Researcher: The target is RuvA from Candidatus Kaiserbacteria, a subunit of the complex that moves Holliday junctions along DNA during recombination. The binder is a nanobody of 118 residues, and both chains are numbered sequentially.

Target sequence, possibly one domain of the protein: MIRLLEGTIYSTESDALVVVVGGVGYQVFTPHAGSFAVGSNVVLHTHHAVRETALDLFGFATVTELLLFELLLKVPKIGPRSALQVMTQASPQLLIDAISRGDAGYLQKLSGIGKKTCENIMTQLHGKLPPELEMAAIQTGAGGLTPAQADAIDALIALGYVPDAARSAVQTLTTETDELTTNQIVTLALKQIQ

Starting nanobody, our first reference: QVQLQESGGGLVQAGGSLRLSCAASGTIYNINTMGWYRQAPGKERELVAGINYYGSTNYADSVKSRFTISRDNAKNTVYLQMNSLKPEDTAVYYCAAKLWNQASKDYWGQGTQVTVSS

Backbone model:
């Protein structure tokens, strides 16, 4: 059972990525696969759907999305392909918010998912979200980078530092950087890399 | 029902830098992809940089090493850091957003002028 893939995107299709790991290309069905850049690195949390004649791999950029996908599979008449379509039409934030409210009309209106499907989702999942999903919805975009921090990371990468090192150096600064210029943050980060 | 507001354009000398910002408002929890396009006089609108919800980025070849797109999901704002600017970068820059639902129309800002003088 494959639960994680880390690799390089070789190609994209409308509903799948081809991710190369160690010279092996995995087809991974992913919401909005076409929005991913070919040649970029990706880490996907995966679900292996086993059928009599097919072994399909479904992958998501976050653990939250994987958990949501697997919850959708518990809903009657929702198989893996239907769950992928639901997650293609509704963002993770919208799904969690709608399920927490128990509001099928809300989900239908904002996503365009069919009325009966929205009702089935609410019947099965309302009141049954794991606490970690509820916390994720409340913390909208928690832990994001400020514009100056993002610029500093990109400047370090442009100077030739490895992306992981650049990100780590900026994120581990003990000084509040909210009011610092990009150049000031780069200067501080370079001291830490040394 | 998404509104996009660009800022940060202006006049800069060649070799200089500018930073564009685009803030999204309205029904913003349903935005998947944001990006920047540009249109020089007499030319077609072209993609400059795009970023999806997860931070996956793509760039036009002409700007790859000089421009950086970033996204603050908490503020629903996308940024374009433009370094080592050249006169051929002179254009109107437009912010664009694609919603999560594939059947939805793209949203566009009004554009901001960037002029690079020699």
């Amino acid at each position: 059972m494959i639960r994680l893939l880390e690799g390089t995107i070789y190609s994209t299709e409308s509903d799948a990525l081809v991710v190369v790991v160690g010279g092996v290309g995995y087809q991974v069905f992913t919401p909005h696969a076409g929005s991913f850049a070919v040649g970029s690195n990706v880490v996907l949390h995966t679900h292996h759907a086993v059928r009599e004649t097919a072994l399909d791999l479904f992958g998501f950029a976050t653990v939250t999305e994987l958990l949501l996908f697997e919850l959708l599979l518990k809903v009657p008449k929702i198989g893996p392909r239907s769950a992928l379509q639901v997650m293609t039409q509704a963002s993770p934030q919208l799904l969690i918010d709608a399920i927490s409210r128990g509001d099928a009309g809300y989900l239908q209106k904002l996503s365009g998912i069919g009325k009966k499907t929205c009702e089935n989702i609410m019947t099965q999942l309302h009141g049954k979200l794991p606490p970690e999903l509820e916390m994720a919805a409340i913390q909208t975009g928690a832990g994001g980078l400020t514009p100056a921090q993002a610029d500093a990371i990109d400047a370090l990468i442009a100077l030739g530092y490895v992306p992981d090192a650049a990100r780590s150096a900026v994120q581990t600064l003990t000084t509040e950087t909210d009011e610092l210029t990009t150049n000031q943050i780069v200067t501080l980060a370079l001291k830490q890399i040394q | 029902q998404v509104q996009l507001q660009e800022s940060g354009g202006g006049l800069v000398q060649a070799g200089g830098s500018l930073r564009l910002s685009c803030a999204a408002s309205g029904t913003i929890y349903n935005i998947n992809t944001m990006g920047w396009y540009r249109q020089a006089p007499g030319k077609e609108r072209e993609l400059v940089a795009g970023i999806n919800y997860y931070g996956s980025t793509n760039y036009a070849d002409s700007v790859k090493s000089r421009f950086t797109i970033s996204r603050d999901n908490a503020k629903n704002t996308v940024y374009l850091q433009m370094n080592s600017l050249k006169p051929e970068d002179t254009a109107v820059y437009y912010c664009a957003a694609k919603l999560w639902n594939q059947a939805s129309k793209d949203y566009w800002g009004q554009g901001t002028q960037v002029t690079v003088s020699s």

Where does the nanobody sit?

Modeller: On a mixed surface. One part, around S35, F36, A37, S40, A61 and E65, faces CDR2. Another runs through H32 and the stretch from M87 to L94, and a third lies around Y106, L110 and S111. So the site offers greasy patches, exposed backbone and one notable acid, E65. Nothing here has been tested at the bench: the structures, and every effect on binding, are a model's predictions.

Researcher: Start with the variant Y29->L/N52->I. What do those two residues do in the reference?

Modeller: Y29, in CDR1, lies against the target's L94, and its backbone hydrogen-bonds to S91. N52, in CDR2, hydrogen-bonds to S35, including its backbone, and rests against it. With both mutations, computed binding goes down, and the reference stays. The model no longer settles on a trustworthy placement, so there are no new contacts to read. One likely factor is that isoleucine's side chain cannot hydrogen-bond to S35 as asparagine does, though the pair doesn't separate the two mutations.

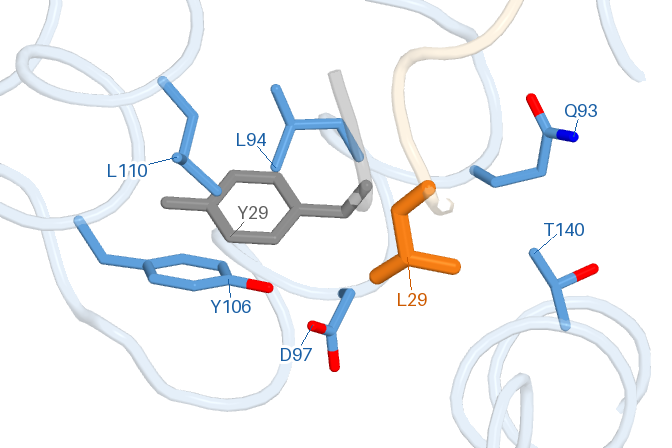
Y29->L in close-up, old side chain gray, new one orange and target residues blue, including L94, Y106 and L110. The close-ups each come from a single predicted structure, whose polar contacts are dashed; the discussion ignores those that don't recur across predictions.

Researcher: Next, Y54->V/W100->V, one mutation in CDR2 and one in CDR3.

Modeller: Y54 sits against F36, A61 and E65 of the target and hydrogen-bonds to E65. W100 covers H32 and the run from T88 to P92, and its side chain hydrogen-bonds to the backbone of M87, T88 and A90. Computed binding goes down sharply, so the reference is unchanged. No dependable pose comes back. Valine is small and has no polar group in its side chain, so it probably cannot stand in for either aromatic residue, but which loss costs more is not shown.

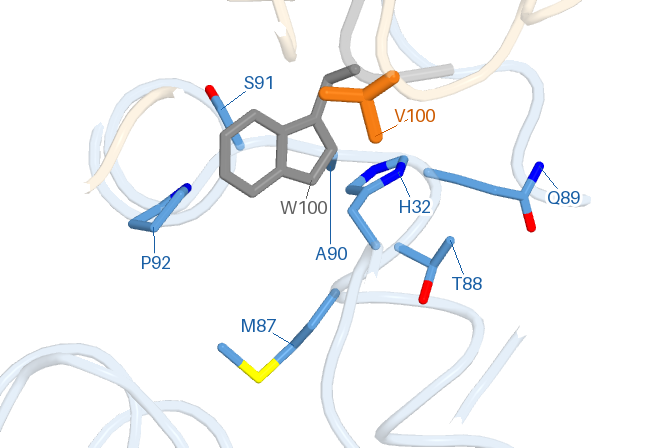
W100->V laid onto the earlier design's pose, with target residues H32, M87, T88 and A90 among those drawn.

Researcher: What about Y54->E/S104->D? That puts an acid at each position.

Modeller: Y54 has the contacts just described, with E65 its hydrogen-bonding partner. S104, in CDR3, has no steady contact with the target. Computed binding again falls a long way, and the reference is kept. The predicted placement is too uncertain to interpret. A glutamate at 54 would bring negative charge towards the target's own E65, which plausibly hurts; S104->D can't be ruled out as a contributor.

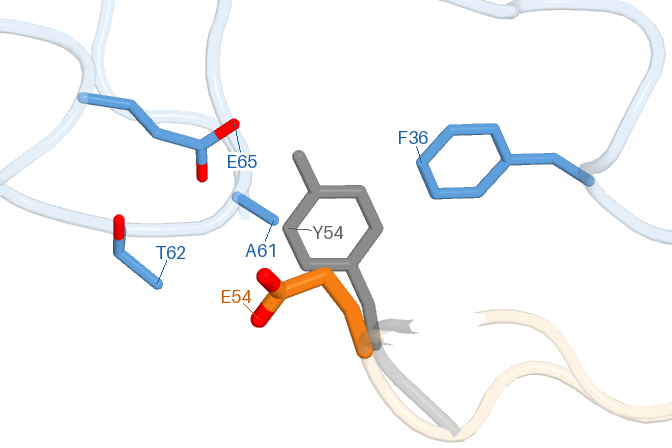
Y54->E laid onto the earlier design's pose, near target residues F36, A61, T62 and E65.

Researcher: Now a single mutation, G26->T, at the start of CDR1.

Modeller: G26 makes no steady contact with the target. Computed binding goes up, and this variant becomes the reference. T26 only grazes the target's T174, while the nanobody shifts and N30 loses its hydrogen bond to the backbone of L110. Those contacts don't explain the gain.

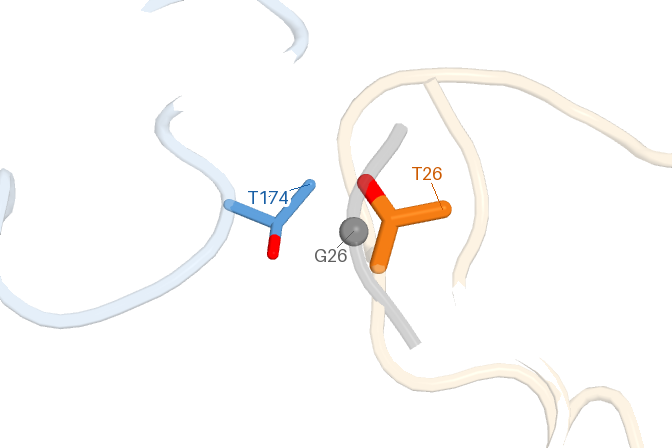
G26->T, with the old binder laid onto the new pose, beside target residue T174.

Researcher: With T26 in place, consider S56->A/W100->Y.

Modeller: S56, in CDR2, touches F36 and hydrogen-bonds to the backbone of A37. W100 still lies over H32, A90, S91 and P92 and bonds to the backbone of M87, T88 and A90. The variant does much worse: computed binding goes down steeply, and the reference holds. The model can't place it reliably. Alanine gives up serine's hydroxyl and tyrosine is smaller than tryptophan, so either could matter, and this pair can't say which.

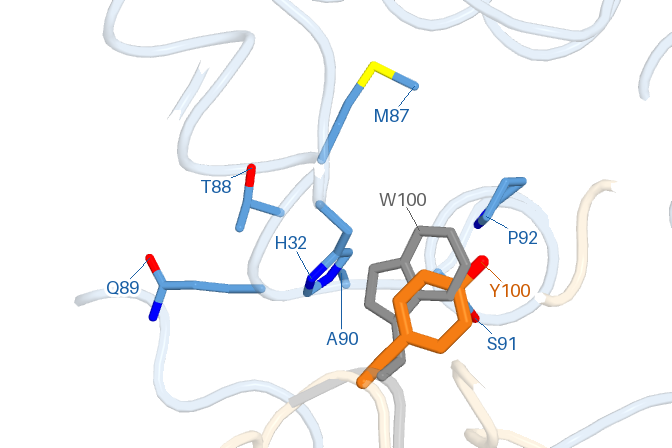
W100->Y from the paired variant, laid onto the earlier design's pose, with target residues H32, M87, A90 and P92 among those drawn.

Researcher: Then Y29->R/Y53->W.

Modeller: In the shifted pose, Y29 rests against L110 and Q171 of the target, and Y53, in CDR2, hydrogen-bonds to Q93. Computed binding drops far below the reference, which stays as it was. Again no pose can be relied on. Arginine would place a positive charge where tyrosine met the greasy L110, a plausible problem, although Y53->W changes at the same time.

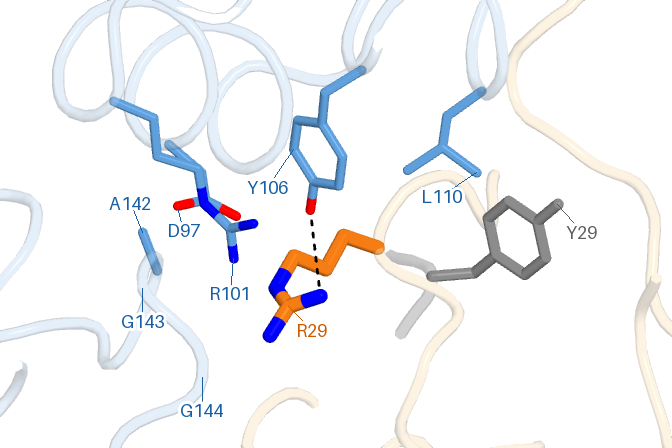
Y29->R in close-up, with target residues R101, Y106, L110 and G143 among those drawn.

Researcher: And I28->Y/W100->M?

Modeller: I28 sits against the target's Q171, while W100 has the broad set of contacts already described. Computed binding goes down by a large margin, and the reference remains. The variant's position is unresolved. Methionine is greasy but not aromatic, and its side chain lacks tryptophan's N-H group, so it probably replaces W100 poorly. The part played by I28->Y is unknown.

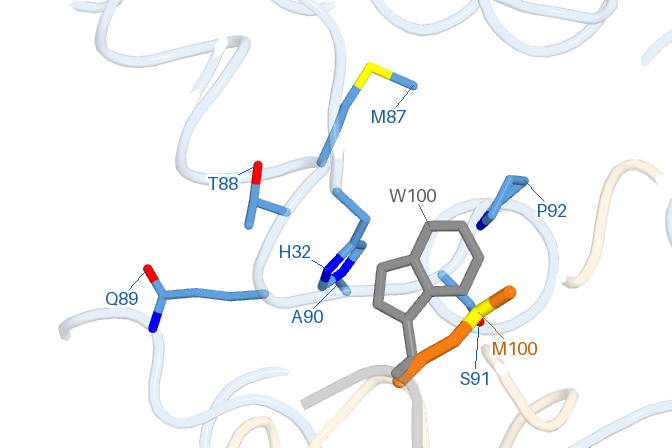
W100->M laid onto the earlier design's pose, around target residues H32, T88, Q89 and S91, among others.

Researcher: Can we see W100->Y by itself, with S56 left alone?

Modeller: Yes. The old contacts are the same: H32, A90, S91 and P92 under the ring, and side-chain hydrogen bonds to the backbone of M87, T88 and A90. On its own, the mutation still sends computed binding down sharply, and the reference stands. No trustworthy pose emerges. So this change alone is enough for a large predicted loss. Tyrosine is aromatic and can hydrogen-bond, which suggests that tryptophan's larger size matters too.

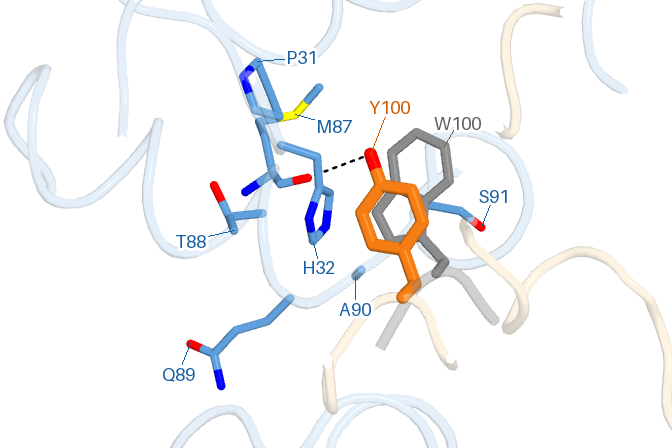
W100->Y as a single mutation, with target residues P31, H32, M87 and A90 among those drawn.

Researcher: Another single mutation: N30->K, in CDR1.

Modeller: N30 lies against S91 and Q93 of the target and hydrogen-bonds to both. Computed binding goes down, so N30 stays in the reference. The nanobody shifts, and K30 keeps only its contact with S91. A likely reason is that the long, charged side chain finds no partner for its charge among the contacts.

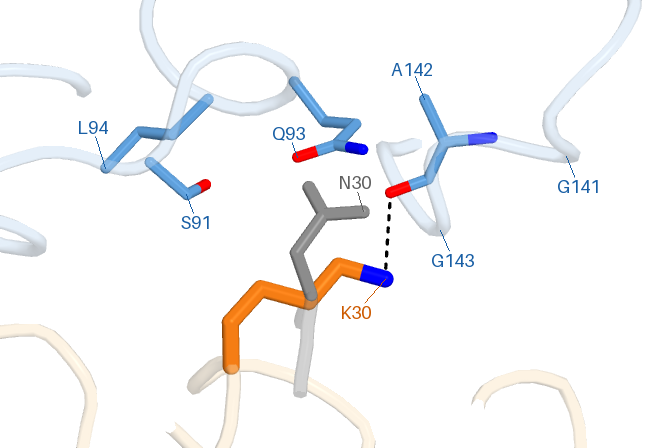
N30->K in close-up, with target residues S91, Q93, L94 and G143 among those drawn.

Researcher: Y29->S/S56->Y makes one side chain smaller and the other larger.

Modeller: Y29 touches L110 and Q171; S56 touches F36 and bonds to the backbone of A37. Computed binding stays about level, and the variant is not carried forward. S29 has only a faint contact with Q93, whereas Y56 now covers F36, S40 and V42, without the bond to A37. The bulk gained at 56 may offset what is lost at 29, but the pair can't confirm that.

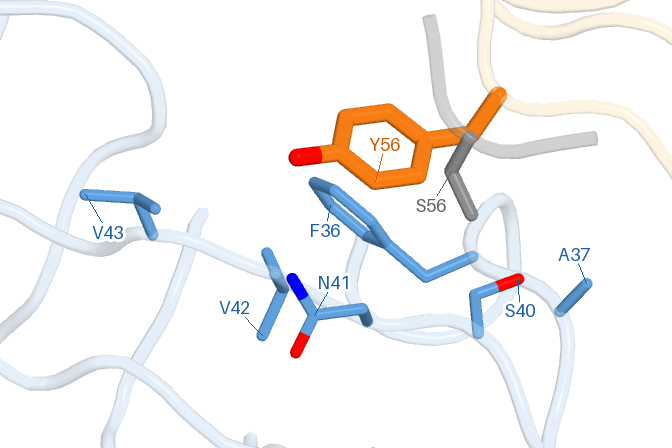
S56->Y in close-up, against target residues F36, A37, S40 and V42, among others.

Researcher: What happens with Y53->N/N101->Y?

Modeller: Y53 hydrogen-bonds to the target's Q93, and N101, in CDR3, bonds through its side chain to the backbone of S111. Computed binding goes down heavily, leaving the reference in place. The model gives no placement worth reading. Tyrosine is much bulkier than asparagine and may not fit at 101, but Y53->N could equally be responsible.

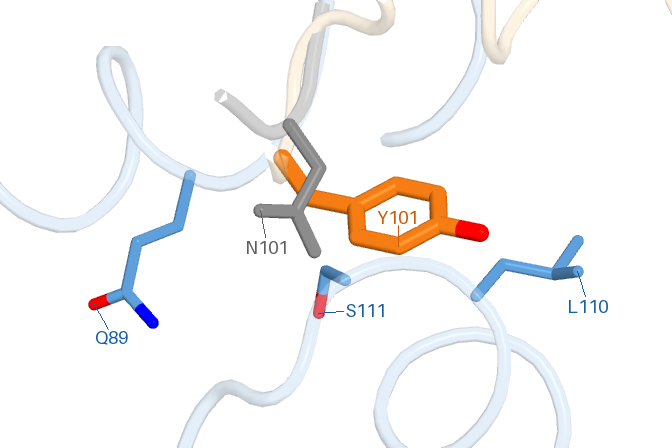
N101->Y in close-up, beside target residues Q89, L110 and S111.

Researcher: Two neighbours in CDR1 next: Y29->I/N30->G.

Modeller: Y29 rests on L110 and Q171, and N30 bonds to S91 and Q93. Computed binding goes up, and the variant becomes the new reference. I29 now hydrogen-bonds to S91 through its backbone, as does I28, which also gains contact with Q93 and L94. G30 just grazes S91, and Y54 loses its packing against E65. The new greasy contact between I28 and L94 may help, though the credit can't be divided between the mutations.

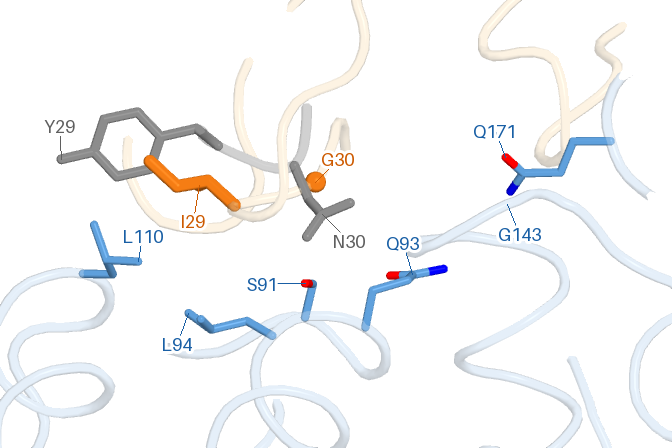
Y29->I and N30->G together, with target residues S91, Q93, L94 and L110 among those drawn.

Researcher: On that reference, look at G55->N/S56->P in CDR2.

Modeller: G55 has only a marginal contact with N41. S56 sits against F36 and hydrogen-bonds to S40 and to the backbone of A37. Computed binding goes down a great deal, and the reference is retained. The pose can't be trusted. Proline's side chain has no hydroxyl to make those bonds, a probable handicap, but G55->N may share the blame.

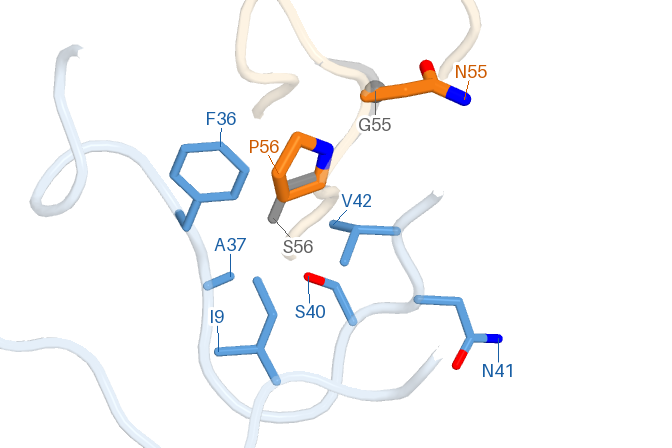
S56->P and G55->N laid onto the earlier design's pose, near target residues F36, A37, S40 and N41, among others.

Researcher: Back in CDR1, I28->A/N32->I.

Modeller: I28 touches Q93, L94 and D97, and its backbone bonds to S91. N32 lies against H32 of the target. Computed binding goes up, and this variant takes over as the reference. A28 has only light contacts, with S91, L94, Y106 and L110, and I32 still covers H32. Y54 is back against E65 and N101 now touches S111, though Y53 and Y54 lose some contacts nearby. N32 had no hydrogen bond to the target to lose, so a greasy isoleucine may suit that spot; the effect of I28->A alone is unknown.

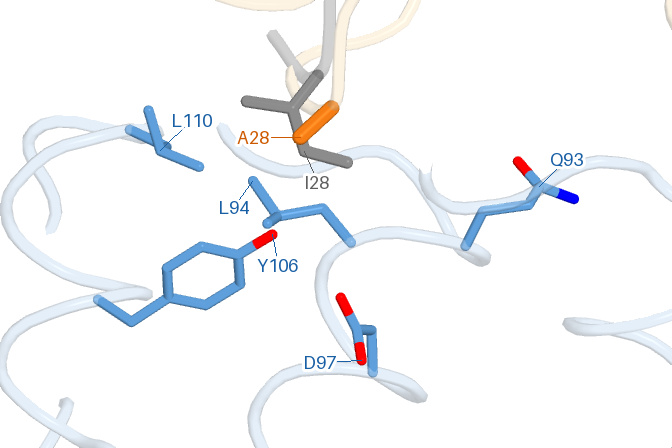
I28->A in close-up, with target residues Q93, L94, Y106 and L110 among those drawn.

Researcher: How does N52->T/S56->G compare?

Modeller: N52 bonds to S35 and its backbone, and S56 holds F36, A37 and S40 as before. Computed binding goes down sharply, and the reference is untouched. T52 keeps its contact with S35 and the bond to its backbone, but not the other bond. G56 has only a backbone-to-backbone hydrogen bond with S35, and Y54 again loses its packing against E65. Glycine has no side chain to cover F36, which probably contributes, alongside the change at 52.

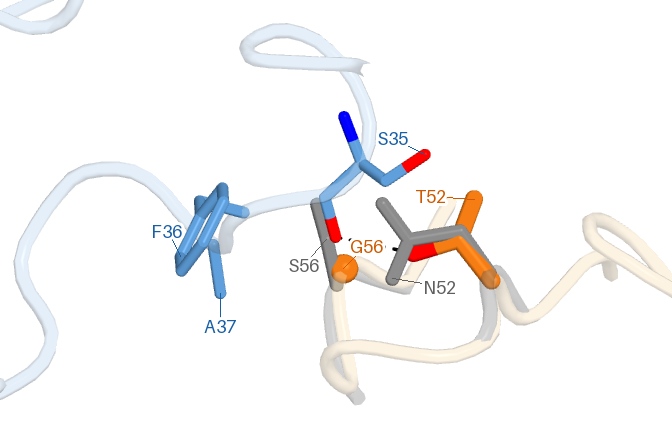
S56->G and N52->T, with the old binder laid onto the new pose, beside target residues S35, F36 and A37.

Researcher: And T26->D, alone?

Modeller: T26 now sits against the target's G144. Computed binding goes down, so threonine is kept in the reference. D26 has only slight contact with G141 and G144, and N101 loses its packing against S111. The aspartate's negative charge has no evident partner there, which may be why it does worse.

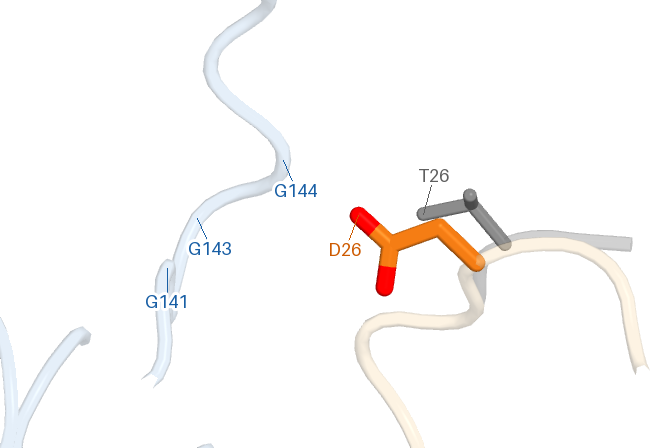
T26->D in close-up, beside target residues G141, G143 and G144.

Researcher: Y54->Q/W100->L?

Modeller: Y54 meets F36, A61 and E65, with its hydrogen bond to E65. W100 covers H32 and Q89 to P92 and bonds to the backbone of M87 and A90. Computed binding goes down by a wide margin, and the reference stays. No reliable pose is found. Both replacements lose an aromatic ring, a likely cause, though the two positions can't be weighed separately.

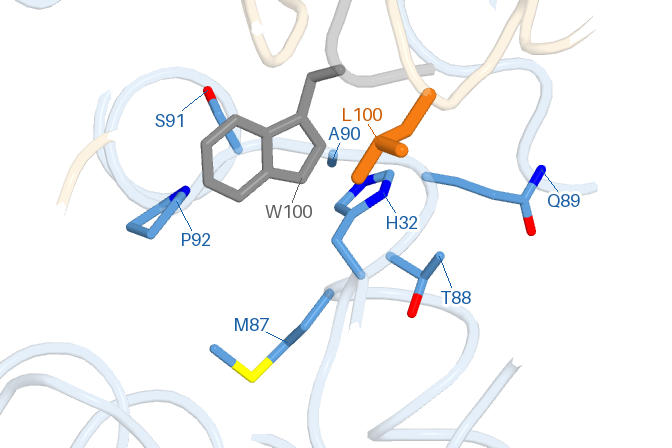
W100->L laid onto the earlier design's pose, with target residues H32, M87, Q89 and A90 among those drawn.

Researcher: Which design is best overall?

Modeller: The reference that came from I28->A/N32->I. Its predicted interface is confident, and its computed binding is far above that of the starting nanobody. It carries T26, A28, I29, G30 and I32, all in CDR1.

Best design: QVQLQESGGGLVQAGGSLRLSCAASTTAIGIITMGWYRQAPGKERELVAGINYYGSTNYADSVKSRFTISRDNAKNTVYLQMNSLKPEDTAVYYCAAKLWNQASKDYWGQGTQVTVSS

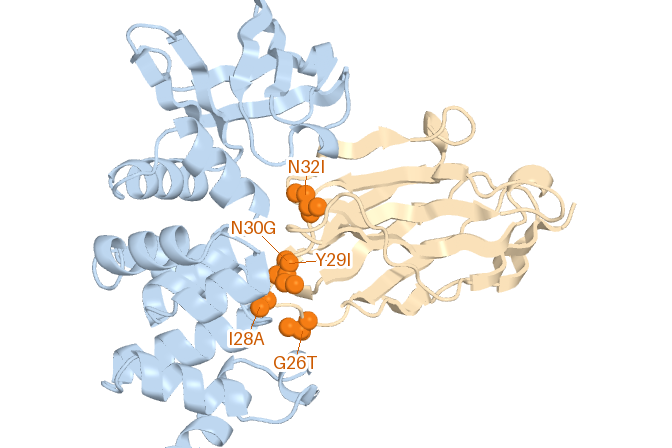
The whole final complex, target pale blue and binder pale orange, with the side chains that differ from the start as orange spheres.

Researcher: So what does this target want from a binder?

Modeller: The predictions favor a large aromatic anchor at 100, and tryptophan above all. It spans H32 and the Q89 to P92 stretch and bonds to exposed backbone. Every replacement tried there falls sharply, and tyrosine does so even alone.

CDR2 supplies the second hold. Position 54 seems to want an aromatic residue that can also hydrogen-bond to E65; valine, glutamate and glutamine all go with large losses, though always beside another mutation. At 52, a polar side chain that bonds to S35 looks useful, with asparagine the best seen. At 56, contact with F36 appears to matter: serine serves, tyrosine is tolerated in one pair, and alanine, proline and glycine appear only in variants that fall far. Tyrosine at 53, bonded to Q93, and asparagine at 101, bonded to backbone near L110 and S111, are worth keeping, on thinner evidence.

CDR1 is where change pays. The predictions favor threonine at 26, and small or greasy residues from 28 to 32, though those gains came in pairs. Avoid charge in this loop: lysine at 30 and aspartate at 26 each lower computed binding alone, and arginine at 29 appears in a variant that drops sharply.